Biochemist: How does an antibody grip a surface where acidic side chains sit right beside exposed hydrophobic ones? Covering the hydrophobic groups risks burying charges without partners. That is the problem at this site on a sensory rhodopsin transducer from Hymenobacteraceae.

The target, possibly one domain of the protein: MKSKTYGKKSWAFAGGCIPVDSTGKEPDYVSQEVLSILNTTPEEALVQLTFFYTDKEPVGGYEIKVAPQRIRMFSINDLIDPQAVPLGVPYGGVLESNVPVVVQLTRQHTGQSALALMGITVYQADGNS

The starting Fv: VH: QVQLVQSGSEVKKPGASVKVSCKASGYTFTKDIMSWVRQAPGQGLEWMGWIQESQEQTKYGNNLQGRVTVTTDTSTATAYMEVRSLTSDDTAVYYCARFILRGGSLYHDVWGQGTLVTVSS VL: DVVMTQSPLSLPVTLGQPASISCRSSQSLESLNGENQLNWFQQRPGQSPRRLIYKASVRDSGVPDRFSGSGSGTTFTLKISRVEAEDVGIYYCMQFYQSPITFGQGTKVEIK

Backbone model:
């Protein structure tokens, strides 16, 4: 049976913003944005992130590795090199990978009891367009 | 309370290596970034590097290229810093310090007691 | 690298009098959310550094209210409203806006 390739090498999202307020117990109930990267391939995924802001030059050089045939989930709040992503600031991101991956962004907002969780669909930038 | 306890002072000859340990205690369920800073006699603080285990990432100061390695052993809650190819200019007190990655702020909140490394012939 | 410049480097002060330490950065430390990524540390003689102030102006837990931080962008100030004998030591500013982390040269505070 022929293997099926899932995902794309290029992704973008435009609706990022890490909520400022948290009311939950650390670490599980902190307001955060979680980036999820699925690597279904037999090779290690080497992923590069670049963040874009409203009135600041883009910041790149964030490197993420995802082992073969694994998922990796991490909080964008945890990225610090070269710079942290500021809380409460709109941002977008571009993700480039050496192998096809599937990407999802999830916002967890614990600042108010009426707000909980939002999944954000990431745009696939690879294609025949 | 979170505490960082470092290994004892060391005397080394030029060309040797030194490995300083930093054992953490009083930990809660929070993520750690361990930073290393040194201070030569009568001088200011110089950042050496950090390790962020959760991101599998290390970063080093520009003036230390290739001579410094930082690692962690999570089973013993211990961080390590090794300096290779020592010279007398590496004589300093070496500190470990924890970064806080919470509430949108990144800052050193806890420092170890320091480890004096003396390099002499 | 972001260069951090402190002044004065030596500050003799009379007990009970105010002290003021300046720190200047080679580029802005202010993020888009208005937070300044600038910390102040105290190092008493023979001790490890201790954090006093983070985000330029927020006093750390257990730090006496005679310590205050101010400033934004490229210029920051640490003030001690009334110097006590226990305040002798070296004070450092530090930035983490841009990797790598860099420190000021330190300001030695002494009682004259």
């Amino acid at each position: 049976m022929k293997s099926k390739t899932y995902g794309k090498k290029s992704w973008a999202f435009a609706g990022g913003c890490i909520p400022v307020d948290s009311t939950g117990k650390e670490p599980d109930y902190v307001s955060q944005e979680v980036l999820s990267i699925l690597n279904t391939t037999p090779e290690e995924a080497l992923v590069q992130l670049t963040f874009f802001y409203t009135d600041k030059e883009p910041v790149g050089g964030y490197e993420i590795k995802v082992a073969p045939q694994r998922i990796r989930m991490f909080s964008i709040n945890d990225l610090i090199d070269p710079q942290a992503v500021p809380l409460g600031v709109p941002y977008g991101g571009v993700l480039e990978s050496n192998v096809p991956v599937v990407v999802q962004l999830t916002r967890q907002h614990t600042g108010q009891s009426a707000l909980a969780l939002m999944g954000i669909t990431v745009y696939q930038a690879d294609g025949n367009s | 309370q979170v505490q960082l306890v470092q290994s004892g002072s060391e005397v080394k000859k030029p060309g040797a290596s030194v490995k300083v340990s930093c054992k953490a205690s009083g930990y809660t369920f929070t993520k750690d970034i361990m930073s290393w800073v040194r201070q030569a006699p009568g001088q200011g603080l110089e950042w050496m590097g950090w390790i962020q285990e959760s991101q599998e990432q290390t970063k080093y100061g520009n003036n230390l290229q290739g001579r410094v390695t930082v690692t962690t052993d999570t089973s013993t809650a211990t961080a390590y810093m090794e300096v290779r190819s020592l010279t007398s200019d590496d004589t300093a007190v070496y500190y470990c310090a924890r970064f806080i990655l919470r509430g949108g702020s990144l800052y050193h909140d806890v420092w170890g007691q320091g480890t004096l490394v003396t390099v002499s012939s | 690298d972001v260069v951090m410049t402190q002044s004065p480097l030596s500050l003799p002060v009379t007990l009970g009098q105010p002290a003021s330490i300046s720190c200047r950065s080679s580029q802005s430390l202010e993020s888009l959310n208005g937070e300044n990524q600038l910390n102040w540390f105290q190092q008493r003689p023979g001790q490890s550094p201790r954090r006093l102030i983070y985000k330029a102006s927020v006093r750390d837990s257990g730090v006496p209210d005679r310590f205050s931080g101010s400033g934004s962008g490229t210029t920051f100030t640490l003030k001690i409203s009334r110097v006590e004998a226990e305040d002798v030591g070296i004070y450092y500013c530090m930035q983490f806006y841009q990797s790598p982390i860099t420190f000021g040269q330190g300001t030695k505070v002494e009682i004259k």

Structural biologist: All structures and outcomes here come from a prediction model, with no experimental check. Numbering runs sequentially along each chain. Antibody residues carry VH or VL, and the rest are the target's.

The site is mostly loop. Initially, VH Lys31, Lys59 and Arg102 form salt bridges with Asp78, Asp81 and Glu26, while VH Ile33, Trp50 and Leu101 surround Ile80. VL CDR-L1 lies against Tyr53, Lys56 and the stretch from Pro86 to Val89, and CDR-L3 reaches Lys56 and Asp81 through Gln83.

Biochemist: What happens with VH E56I and VL Y97V?

Structural biologist: Predicted affinity decreases. In the starting design, VH Glu56 in CDR-H2 only grazes Arg72, whereas VL Tyr97 in CDR-L3 hydrogen-bonds to Lys56 and rests against Gln83. Valine has neither that reach nor a hydroxyl, making it the likelier culprit, but the mutant cannot be placed reliably on the target.

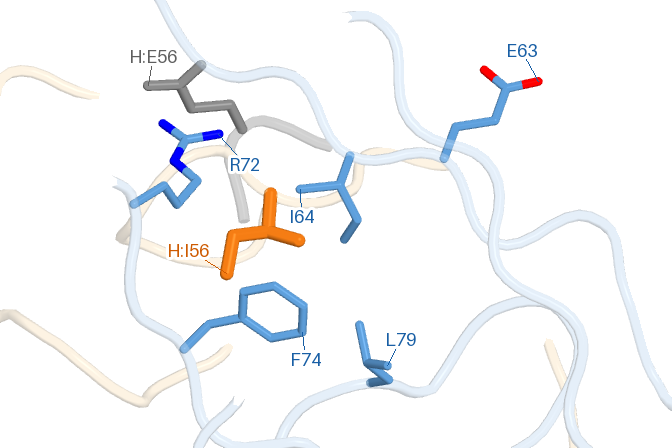
VH E56I near Glu63, Arg72 and Phe74, with the old side chain gray, the new one orange and target residues blue. In every panel, a dashed line is a polar contact in that particular model; the text goes by what most predictions agree on, which may be fewer bonds.

Biochemist: And VH Q57K with VL N33L?

Structural biologist: This pair lowers predicted affinity. VL Asn33 in CDR-L1 touches Pro86 and hydrogen-bonds to the Leu87 backbone. Leucine cannot make that bond and settles against Gly88 and Val89. VH position 57 stays peripheral, but nearby VH Gln55 loses its side-chain bond to Arg72 and its contact with Phe74, so either chain could be responsible.

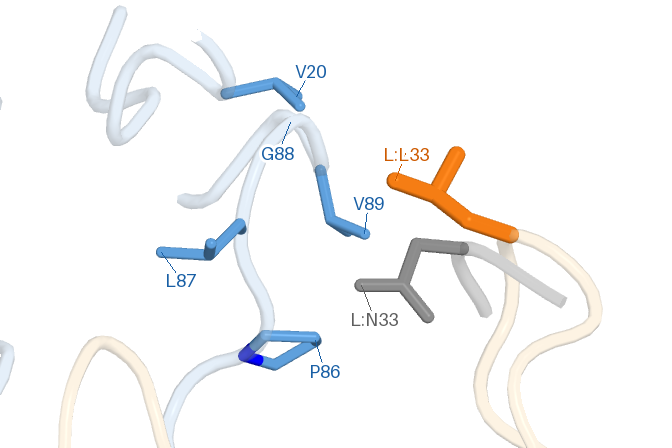
VL N33L beside Pro86, Leu87, Gly88 and Val89.

Biochemist: What about VH W50I and VH L101K?

Structural biologist: Predicted affinity is essentially unchanged. VH Trp50 covers Ile80 and Asp81, and VH Leu101 in CDR-H3 also presses on Ile80. Both replacements merely brush Ile80. The contacts do not explain why losing that packing costs so little. The starting design remains the current lead.

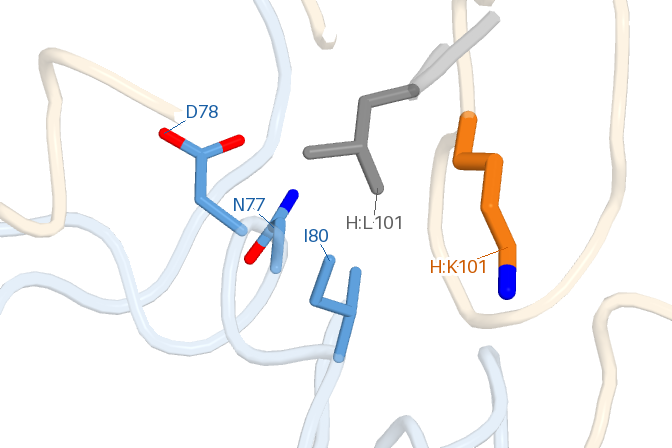
VH L101K near Asn77, Asp78 and Ile80.

Biochemist: How does VH T30N with VL S99Y fare?

Structural biologist: There is no appreciable shift in predicted affinity. VH position 30 makes no lasting contact with either side chain. At VL position 99, tyrosine gives up serine's hydrogen bond to Asp81 but packs against that residue, which may compensate. The backbone-to-backbone bond with Pro82 survives.

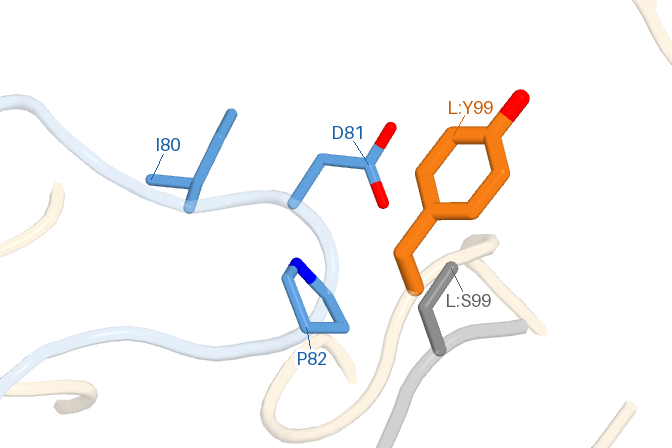
VL S99Y beside Ile80, Asp81 and Pro82.

Biochemist: Take VH L101E with VL N33S.

Structural biologist: Predicted affinity decreases sharply, and no dependable binding pose emerges. Glutamate replaces a leucine on Ile80 with a negative charge near Asp78, which could be repulsive. Serine may also be too short to reproduce the bond from VL Asn33 to the Leu87 backbone. The two effects cannot be separated.

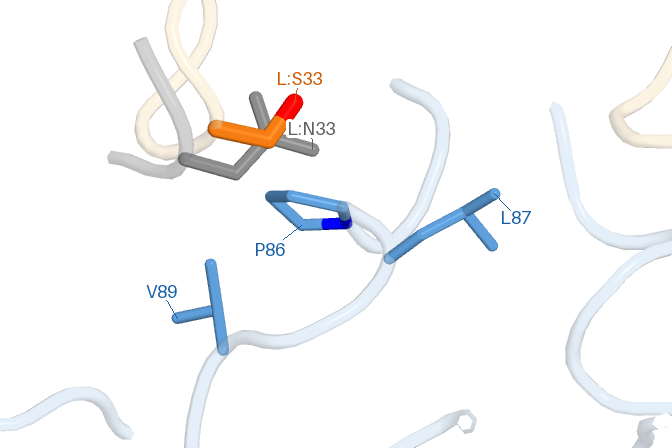
VL N33S near Pro86, Leu87 and Val89.

Biochemist: What comes of VH G104N and VL Y97L?

Structural biologist: A large decrease in predicted affinity, with the mutant's placement left uncertain. VH Gly104 has no persistent target contact, though glycine's flexibility may matter to CDR-H3. Leucine at VL position 97 removes the hydroxyl available to Lys56. Both mutants lacking that tyrosine fare poorly, although each carries another substitution.

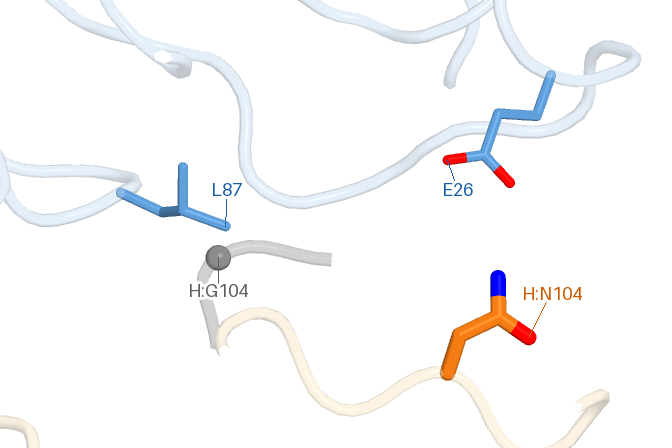
VH G104N laid onto the earlier design's pose, near Glu26 and Leu87.

Biochemist: Suppose we take VH S54K with VH L101P.

Structural biologist: Predicted affinity increases, and this mutant becomes the current lead. VH Ser54 in CDR-H2 scarcely reaches Arg72, but with lysine there, the backbone hydrogen-bonds to it. Proline keeps leucine's packing on Ile80 and may stiffen CDR-H3. Either could supply the gain, which comes despite VH Gln55 slipping off Phe74.

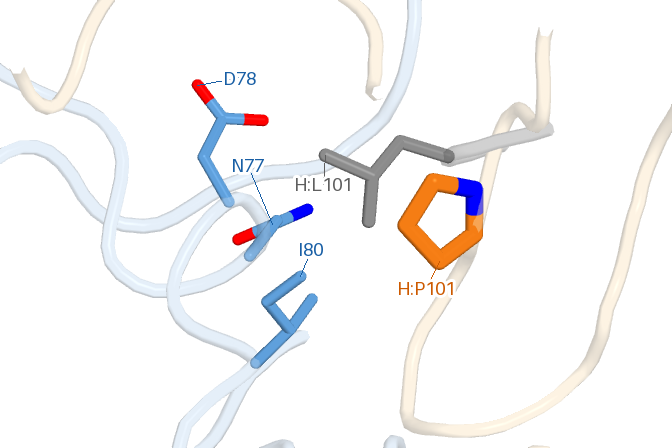
VH L101P near Asn77, Asp78 and Ile80.

Biochemist: On that background, what do VH G103I and VL Q98S do?

Structural biologist: They decrease predicted affinity substantially. VH Gly103 skims the stretch from Ala84 to Leu87, and isoleucine adds packing on Asn77 and Leu87. VH Ser105 also gains a bond to Glu26. However, the shorter serine loses VL Gln98's hydrogen bond to Gln83, while VH Lys59 loses its salt bridge and VL Ser99 its packing, both with Asp81. Those losses apparently outweigh the gains.

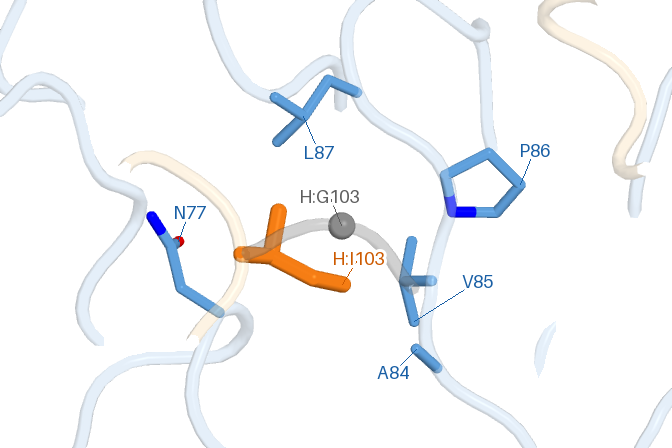
VH G103I beside Asn77 and the stretch from Ala84 to Leu87.

Biochemist: And VH T28Y with VL S99G?

Structural biologist: Here predicted affinity decreases. VH position 28 stays clear of the target. Glycine retains the backbone bond to Pro82 but loses VL Ser99's hydrogen bond to Asp81 and its packing. Bonds from VH Gln55 to Arg72 and VL Gln98 to Gln83 also disappear, despite new VH packing on Pro27 and Phe74. Since tyrosine is tolerated at VL position 99, some side-chain contact may matter more than serine itself.

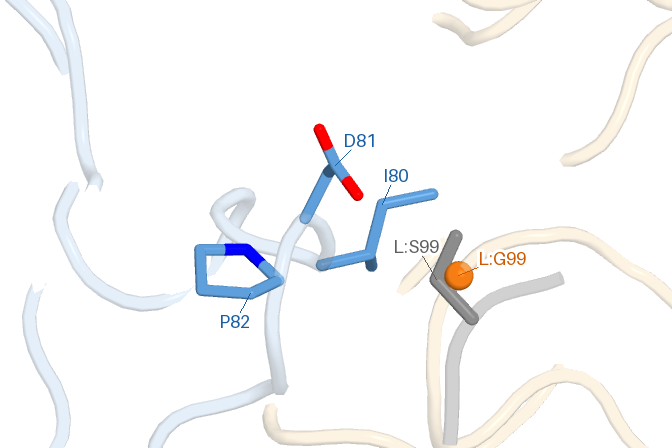
VL S99G next to Ile80, Asp81 and Pro82.

Biochemist: What is the result for VH Q55M and VL S31Q?

Structural biologist: An increase in predicted affinity makes this the current lead. Methionine trades VH Gln55's side-chain bond to Arg72 for a backbone one and packs on Phe74 and Asp78. Its flexible, nonpolar chain plausibly suits the aromatic ring. In CDR-L1, the longer glutamine lies against Pro86, which VL Ser31 only grazes in the previous lead, and VL Asn33 gains contact with Val89. Both substitutions may contribute.

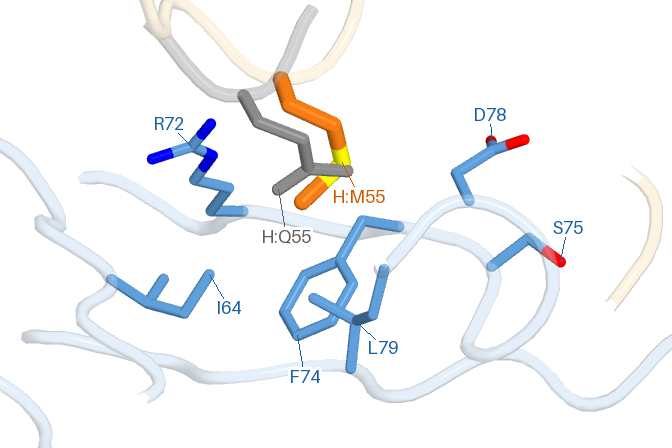
VH Q55M near Ile64, Arg72, Phe74 and Asp78.

Biochemist: How about VL L32P with VL E35V?

Structural biologist: Relative to the current lead, predicted affinity decreases. VL Leu32 spans Tyr53, Asp55, Lys56 and Val89. The compact proline keeps Tyr53 and Lys56 and picks up Pro86, but leaves the others. VL Tyr97 also loses its bond to Lys56, and new VH contacts with Glu26 and Asn77 apparently fail to compensate. VL position 35 stays off the target, so proline is the stronger suspect.

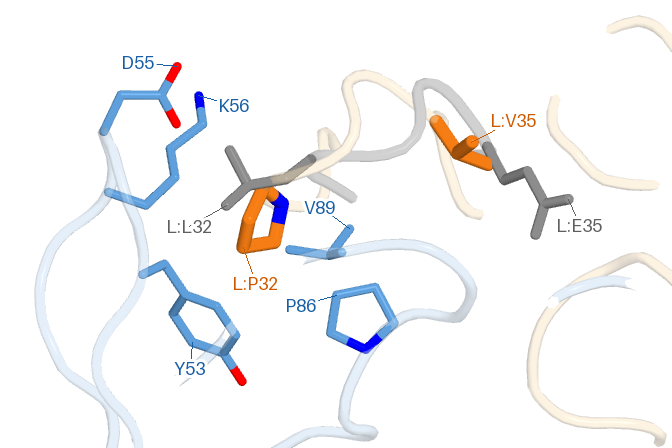
VL L32P and VL E35V, with Tyr53, Asp55, Lys56, Pro86 and Val89.

Biochemist: What follows from VH Q52K and VL L32Y?

Structural biologist: Predicted affinity falls steeply. VH Gln52 in CDR-H2 hydrogen-bonds to the Asp78 backbone, whereas lysine forms a salt bridge with its side chain. The bulkier tyrosine exchanges Asp55 for Pro86, and VL Asn33 leaves Val89, while VH Arg102 gains contacts with Asn77, Ala84 and Val85. These changes do not readily explain so large a drop, though burying extra charge could be costly.

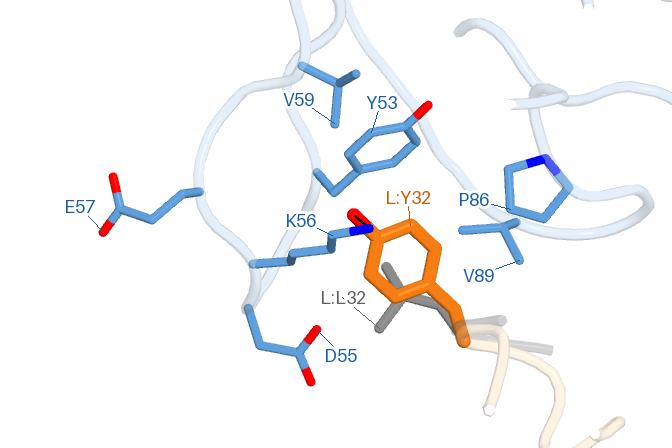
VL L32Y among Tyr53, Asp55, Lys56, Pro86 and Val89.

Biochemist: Consider VH K59Y with VH G103H.

Structural biologist: That combination decreases predicted affinity. Tyrosine still touches Asp81 but cannot form VH Lys59's salt bridge, and VL Ser99 stops packing there too. Histidine reaches Val30 instead of following glycine's light contacts along Ala84 to Leu87. Both mutants with a larger residue at VH position 103 lose the Asp81 salt bridge, so crowding and lost charge pairing are hard to disentangle.

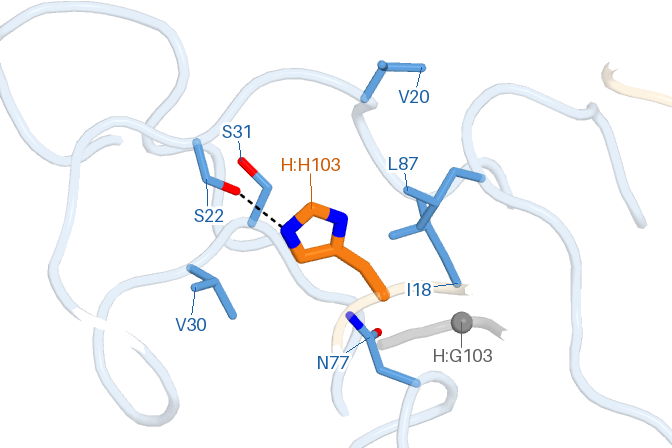
VH G103H near Val30, Asn77 and Leu87.

Biochemist: And VH Y107E with VH H108N?

Structural biologist: Predicted affinity holds about level. Neither CDR-H3 position engages the target consistently, before or after, which probably explains the tolerance. The current lead stays.

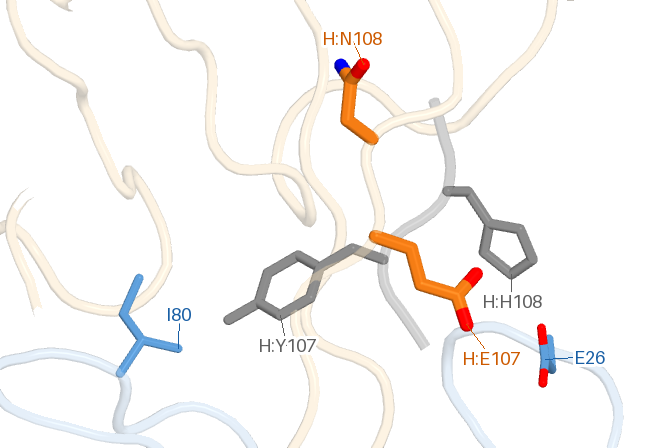
VH Y107E and VH H108N, with Glu26 and Ile80.

Biochemist: What does VH Y107I with VL L32K give?

Structural biologist: Lower predicted affinity. VH position 107 again makes no lasting contact. Lysine at VL position 32 gains a salt bridge to Asp55 but loses leucine's packing on Tyr53, and VL Asn33 parts from Val89. The target's own Lys56 is adjacent, so this mixed patch may prefer a neutral, hydrophobic partner.

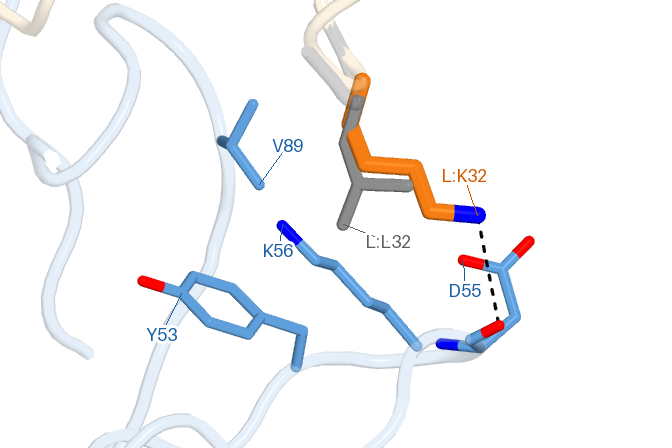
VL L32K beside Tyr53, Asp55, Lys56 and Val89.

Biochemist: Which design comes out best overall?

Structural biologist: The one carrying VH S54K, Q55M and L101P with VL S31Q. Its predicted affinity is far higher than the starting design's, although the interface is modelled with only moderate confidence.

Its sequences: VH: QVQLVQSGSEVKKPGASVKVSCKASGYTFTKDIMSWVRQAPGQGLEWMGWIQEKMEQTKYGNNLQGRVTVTTDTSTATAYMEVRSLTSDDTAVYYCARFIPRGGSLYHDVWGQGTLVTVSS VL: DVVMTQSPLSLPVTLGQPASISCRSSQSLEQLNGENQLNWFQQRPGQSPRRLIYKASVRDSGVPDRFSGSGSGTTFTLKISRVEAEDVGIYYCMQFYQSPITFGQGTKVEIK

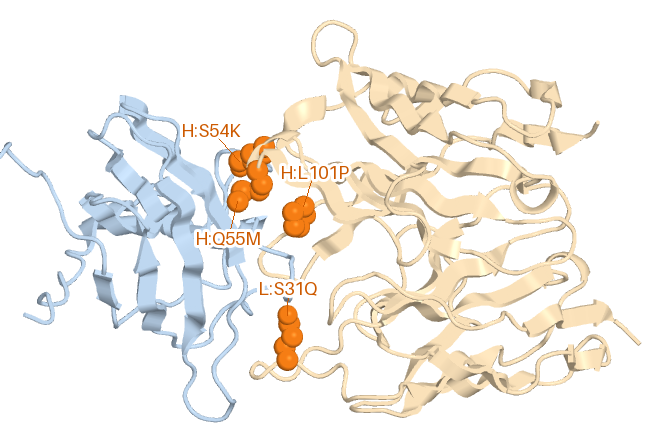
The whole final complex, with the target pale blue, the binder pale orange and side chains that differ from the start as orange spheres.

Biochemist: So what does this target want from a binder?

Structural biologist: The predictions favor positive charges matched to particular acids. In the final model, VH Lys31 pairs with Asp28, VH Lys54 with Asp78, VH Lys59 with Asp81 and VH Arg102 with Glu26. They also favor nonpolar cover from VH Met55 on Phe74, VH Pro101 on Ile80 and VL Leu32 across Tyr53 and Val89, with VL Gln31 long enough to reach Pro86. Neutral hydrogen-bonding side chains complete the interface: VH Gln52 and VL Asn33 to the target backbone, VL Tyr97 to Lys56, VL Gln98 to Gln83 and VL Ser99 to Asp81.

Because the substitutions come in pairs, individual preferences remain inferences. Still, the predictions argue against aliphatic replacements for VL Tyr97, stripping the side chain from VL position 99, enlarging VH Gly103 or Gly104, and placing an acid at VH position 101. They also discourage gaining a salt bridge at the expense of existing packing or a bond to the target backbone.